Nanobody variants against ZapA

Tyr70 of the target, the cell division protein ZapA from Pectinatus, sits on a helix between charged residues (Asp62, Arg65, Asp69) and a hydrophobic stretch (Leu73, Ile74, Leu76, Leu77). However plausible, the structures and binding effects described here are computed, not measured.

Target sequence: MENKLTIDIYGEQYPIKGDVDIEYMKELADVVDTKMRELVKKNQYLPIQRIGVLTALHLADDYFRLKKDYDDLIKLLDK

Starting nanobody: EVQLVESGGGLVQPGRSLTLSCAASGFPVSLSIMTWYRQAPGKQRELVAFISGNEPKYADSVKGRFTISRDNAKNSIYLQMNSLRPEDTALYYCAARPPPGLARGENYNYWGQGTQVTVSS

Backbone model:
Amino acid sequence: MENKLTIDIYGEQYPIKGDVDIEYMKELADVVDTKMRELVKKNQYLPIQRIGVLTALHLADDYFRLKKDYDDLIKLLDK
Amino acid sequence: EVQLVESGGGLVQPGRSLTLSCAASGFPVSLSIMTWYRQAPGKQRELVAFISGNEPKYADSVKGRFTISRDNAKNSIYLQMNSLRPEDTALYYCAARPPPGLARGENYNYWGQGTQVTVSS
């Protein structure tokens, strides 16, 4: 089912169309917005485009760390 | 501030059921690896179950008897324990591994205080 949603990230609006879960997309937007605001506090002089790239890099790092945690828990269960 | 608060423990007879709850604050359970551990007196803490996304995993000792679940609206997880046995007697802990970007503070492995489950006649 195709949905239409406008998400707000760091004061910018992004219209989204497609087969998307509205509550999931809002949760994703909140994650991105929160990270951007944290990075702005630490990098007050960087342009917003560079904050966006840093945000993506940090989220990629989060993904790999969480994947490692999952793999470690699987190993613990096999003991 | 990150907090995990377990509840629902108690004294039950063998063969009965009990549901444990873990209410989380300071991070979303929906994006975290949420885990139940238990520790019996004189024994090491053991992993009971965890849930990542919608995928639950269980230790062999509880498989088929225990069910872990998540309620995103209440930011909570549950452990439904059926067919309880005396060897399930333990202090049960909720633990969390949120994504590092969503954690508040320096530690990325958070623990509750535990809730006691005692299975005895």

Numbering runs sequentially along each chain, without an antibody scheme. Every change is in the binder, and each round starts from the best design so far.

Problem: Does Gly101→Ala in CDR3 improve predicted binding, or is it a liability?

Solution: Neither; it's neutral, and glycine stays. Alanine keeps the backbone hydrogen bond to target Asp62, while contacts elsewhere are both gained and lost.

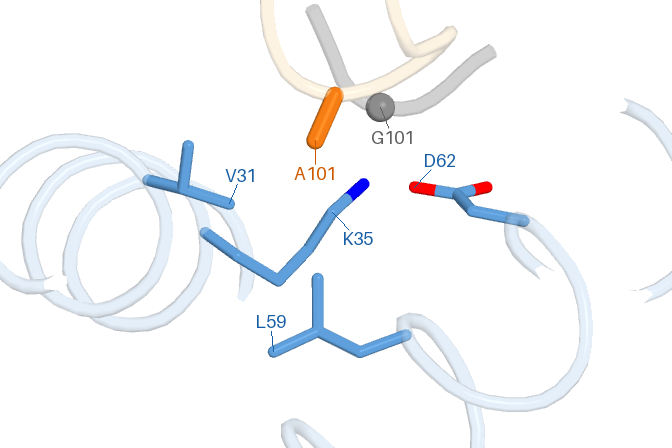
Gly101→Ala near target Lys35 and Asp62, with the old side chain gray, the new one orange and target residues blue. The close-ups each come from a single predicted structure, whose polar contacts are dashed; the discussion ignores those that don't recur across predictions.

Problem: Where does Ser52→Gly in CDR2 land relative to the best design so far?

Solution: On par in the predictions, so serine stays. Its packing against target Tyr70 mostly disappears, and binder Glu55 loses its hydrogen bond to that tyrosine, suggesting that neither contact is essential.

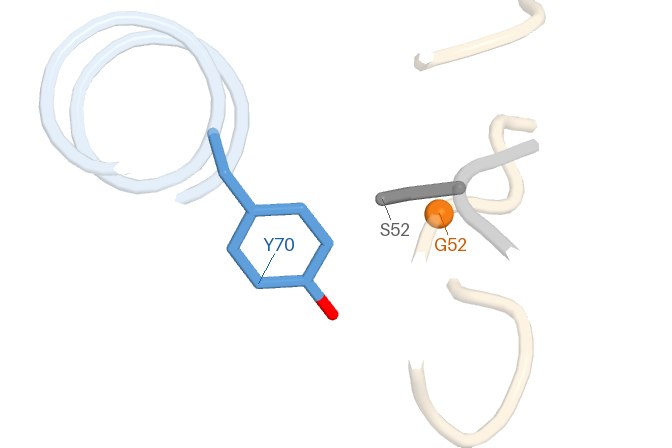
Ser52→Gly beside target Tyr70.

Problem: Do Leu31→Phe and Ile33→Thr, both in CDR1, make a better binder?

Solution: No, a worse one by prediction, and both are dropped. Leu31 rests against target Val31, and Ile33 against target Leu66, Asp69, Tyr70 and Leu73. The variant cannot be placed reliably, and this round cannot apportion blame.

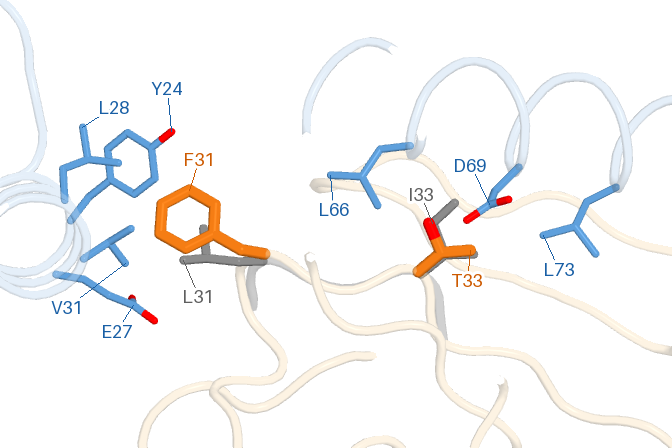
Leu31→Phe and Ile33→Thr with target Val31, Leu66, Asp69 and Leu73.

Problem: Is my colleague right that Pro99→Val in CDR3 weakens predicted binding?

Solution: No, it is comparable, and proline stays. Valine settles against target Leu66, which proline only grazes, without evident benefit.

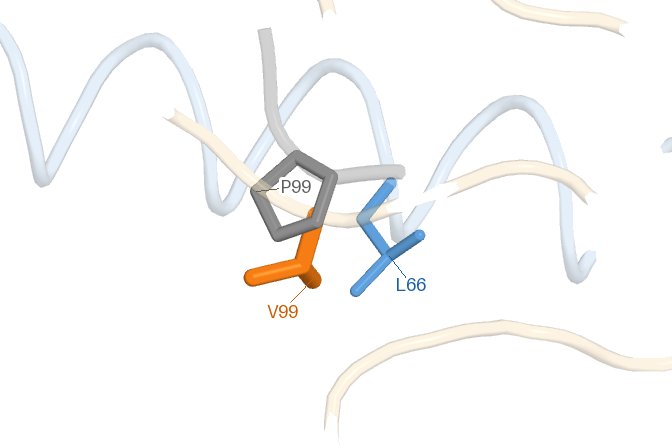
Pro99→Val beside target Leu66.

Problem: Is Ile33→Thr alone an improvement or a liability?

Solution: It's a predicted liability, so isoleucine stays. Again no reliable bound arrangement emerges. The smaller, polar threonine probably suits the nonpolar surface of target Leu66, Tyr70 and Leu73 poorly.

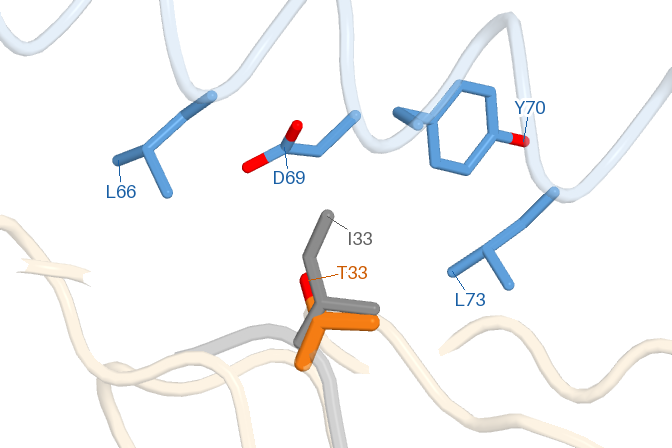
Ile33→Thr with target Leu66, Asp69, Tyr70 and Leu73.

Problem: Where does Ser30→Arg in CDR1 land against the best design so far?

Solution: Above it in the predictions, and the change is carried forward. Serine hydrogen-bonds to target Glu27; arginine forms salt bridges with target Asp21 and Glu27 and lies against Tyr24. Its reach and positive charge appear to suit this acidic patch.

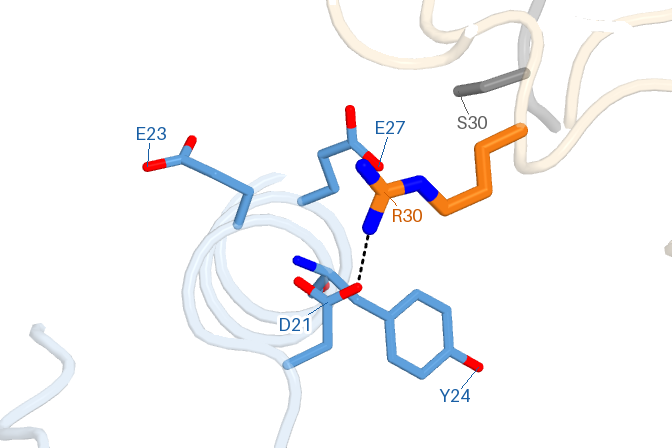
Ser30→Arg with target Asp21, Tyr24 and Glu27.

Problem: Does Arg97→Ile in CDR3 make a better binder?

Solution: No, it's predicted to be no different, and arginine stays. Isoleucine still touches target Asp69 but gives up the salt bridge to it and the contact with target Leu66. That bridge seems dispensable.

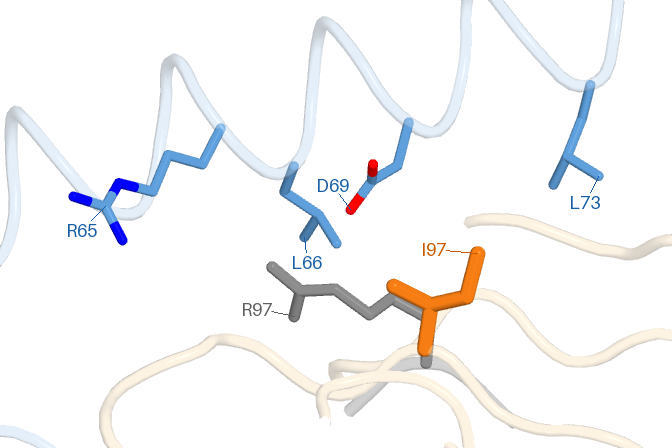
Arg97→Ile with target Leu66 and Asp69.

Problem: Is it true that Tyr58→Asn in CDR2 with Tyr108→Met in CDR3 weakens binding?

Solution: No, computed binding is comparable, and neither is kept. Either residue at 58 only skims target Leu77. Tyr108 brushes target Arg65, while methionine finds no lasting partner.

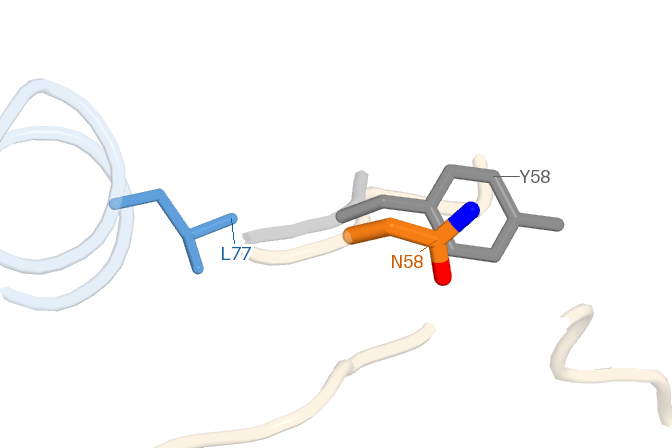
Tyr58→Asn beside target Leu77.

Problem: Does Glu55→Ser in CDR2 help or hurt predicted binding?

Solution: Neither, so glutamate stays. In this design it hardly reaches target Tyr70, and the same holds for serine, so there seems little to lose.

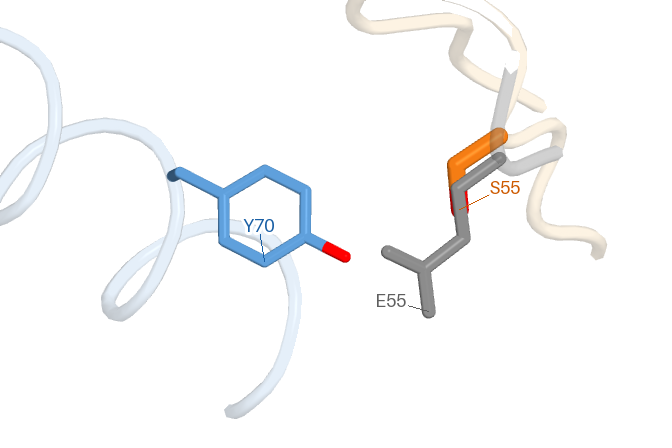
Glu55→Ser beside target Tyr70.

Problem: With binder Arg30 in place, where does Gly101→Ala land?

Solution: Above the best design so far by prediction, and it is kept. Here glycine only grazes target Lys35 and Glu38, whereas alanine packs against Lys35 and makes a backbone hydrogen bond to target Asp62. Binder Pro99 and Leu102 also gain contact with target Val31 and Thr34, respectively. The methyl group may steady the loop, but its earlier neutral result suggests the benefit depends on context.

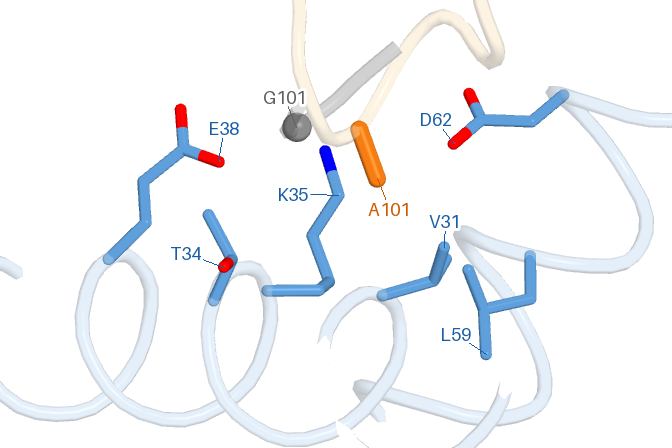
Gly101→Ala with target Lys35, Glu38 and Asp62.

Problem: Do Leu31→Val in CDR1 and Phe50→Leu in CDR2 make a better binder?

Solution: No, a far worse one in the predictions, and both are dropped. Valine loses leucine's packing against target Tyr24, Glu27 and Leu28. Leu50 keeps target Tyr70, Leu73 and Leu77 but loses Ile74. Both smaller side chains may leave gaps, though their effects cannot be separated.

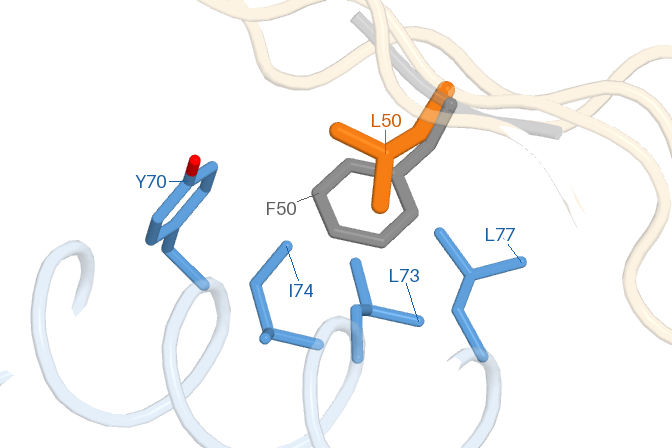
Phe50→Leu with target Tyr70, Leu73, Ile74 and Leu77.

Problem: My colleague thinks Arg97→Ile weakens binding now that binder Ala101 is present. Is that so?

Solution: No, modelled binding is again comparable, and arginine stays. Isoleucine keeps the contact with target Asp69 and loses that with Leu73, at no apparent cost.

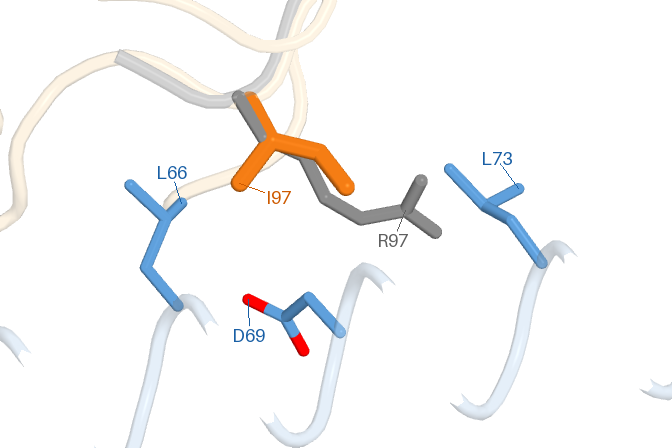
Arg97→Ile with target Asp69 and Leu73.

Problem: Does Pro28→Asn in CDR1 improve binding, or is it a liability?

Solution: It's a large predicted liability, so proline stays. Proline rests on target Glu27, which asparagine scarcely reaches, and binder Leu31 loses its hold on target Glu27 and Leu28. The rigid ring may keep CDR1 in shape.

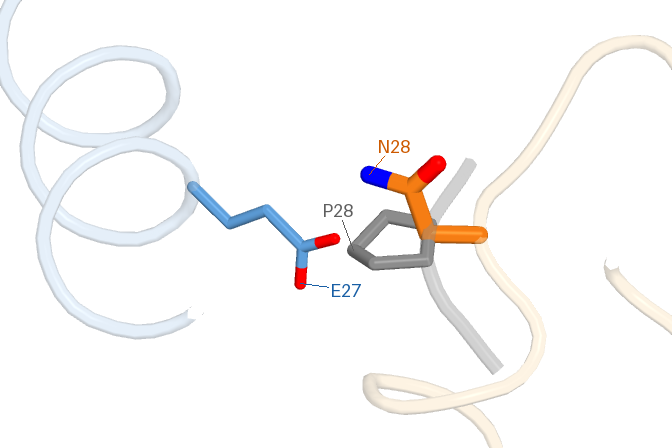
Pro28→Asn beside target Glu27.

Problem: Where does Tyr108→Arg in CDR3 land relative to the best design so far?

Solution: On par by prediction, and it is set aside. Tyrosine has no stable target contact here. Arginine forms a salt bridge with target Asp69 but approaches target Arg65, so repulsion may cancel the gain.

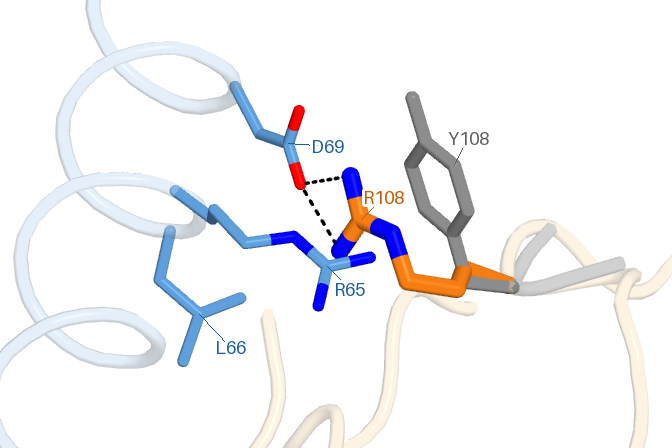
Tyr108→Arg with target Arg65 and Asp69.

Problem: Do Pro98→Val and Tyr108→Arg together in CDR3 make a better binder?

Solution: Yes, they are predicted to, and both are kept. Arg108 pairs with target Asp69, now without the close approach to Arg65. Valine, like proline, only brushes target Leu66, but binder Pro99 and Pro100 gain packing against target Leu66 and Arg65, respectively, while CDR1 loses some around target Glu27. Valine may let the loop place arginine better, but it is never tested alone, so credit goes to the pair.

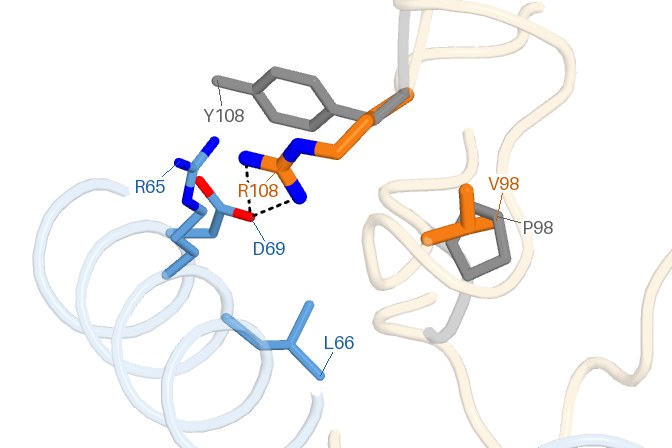
Pro98→Val and Tyr108→Arg with target Arg65, Leu66 and Asp69.

Problem: Is it true, as my colleague thinks, that Phe50→Tyr in CDR2 weakens binding?

Solution: Yes, predicted binding is far poorer, and phenylalanine stays. Its ring nestles among target Tyr70, Leu73, Ile74 and Leu77, whereas the variant has no dependable placement. Burying a polar hydroxyl there is probably costly.

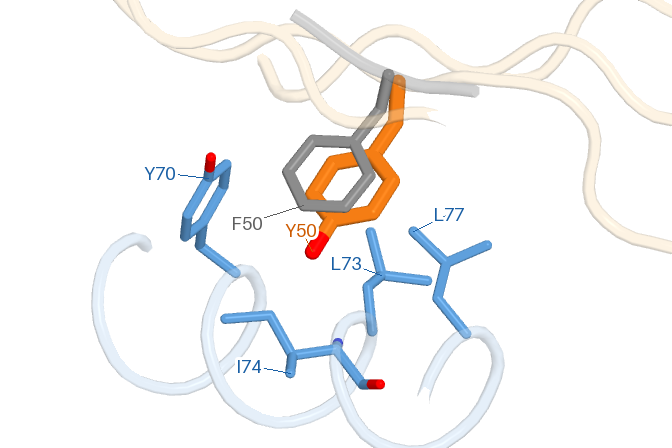
Phe50→Tyr with target Tyr70, Leu73, Ile74 and Leu77.

Problem: Does Lys57→Ile in CDR2 improve binding or impair it?

Solution: Neither, by prediction, and lysine stays. Both residues lean on target Ile74, and isoleucine's added contact with target Leu77 brings no clear advantage.

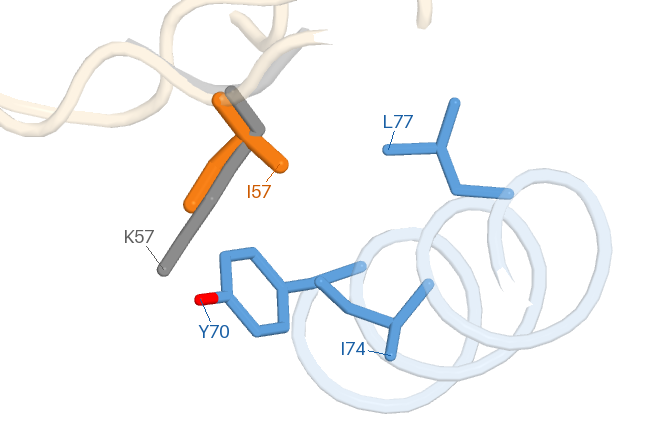
Lys57→Ile with target Ile74 and Leu77.

Problem: Where does Tyr58→Phe in CDR2 land against the best design so far?

Solution: Level with it in the predictions, so tyrosine stays. Either ring only skims target Leu77, and the hydroxyl seems unimportant.

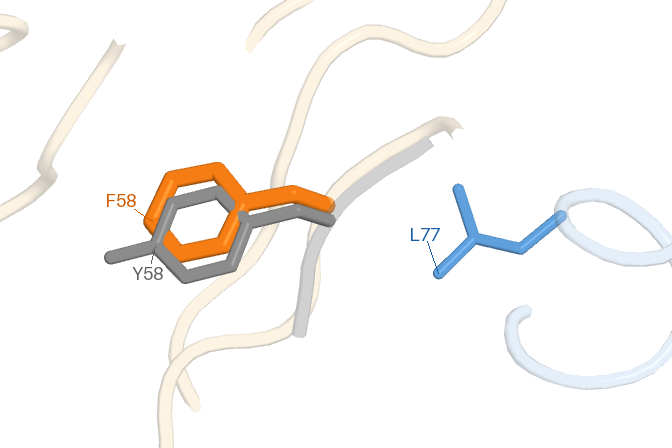
Tyr58→Phe beside target Leu77.

The best design overall carries Ser30→Arg, Pro98→Val, Gly101→Ala and Tyr108→Arg. It is predicted to be far better than the start, with moderate confidence in its modelled interface.

Final sequence: EVQLVESGGGLVQPGRSLTLSCAASGFPVRLSIMTWYRQAPGKQRELVAFISGNEPKYADSVKGRFTISRDNAKNSIYLQMNSLRPEDTALYYCAARVPPALARGENRNYWGQGTQVTVSS

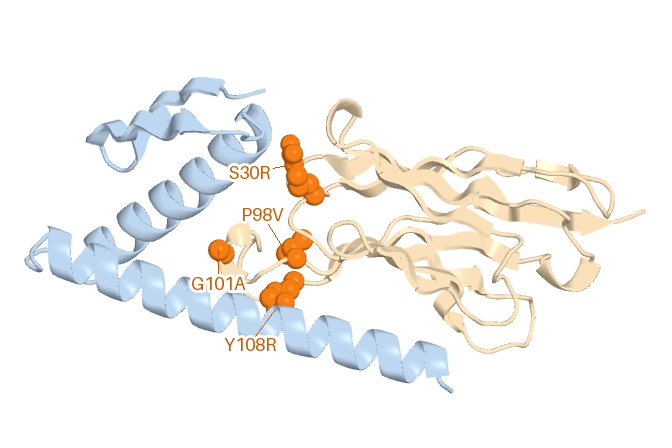
The final complex, with the target pale blue, the binder pale orange and side chains that differ from the start as orange spheres.

The predictions favor a binder that covers the target's Leu66 to Leu77 stretch with nonpolar side chains: isoleucine at 33 and phenylalanine at 50, alongside the untested framework Leu47. Around that core, they favor arginine at 30 for target Asp21 and Glu27, alanine at 101 near target Asp62 once Arg30 is present, and arginine at 108 for target Asp69 when paired with Val98.

They argue against adding a hydroxyl at binder position 33 or 50, replacing Pro28 with asparagine, or shrinking Leu31 and Phe50 together. Binder positions 52, 55, 57, 58, 97 and 99 tolerate the changes tried without improving, so an extra contact alone does not promise stronger predicted binding.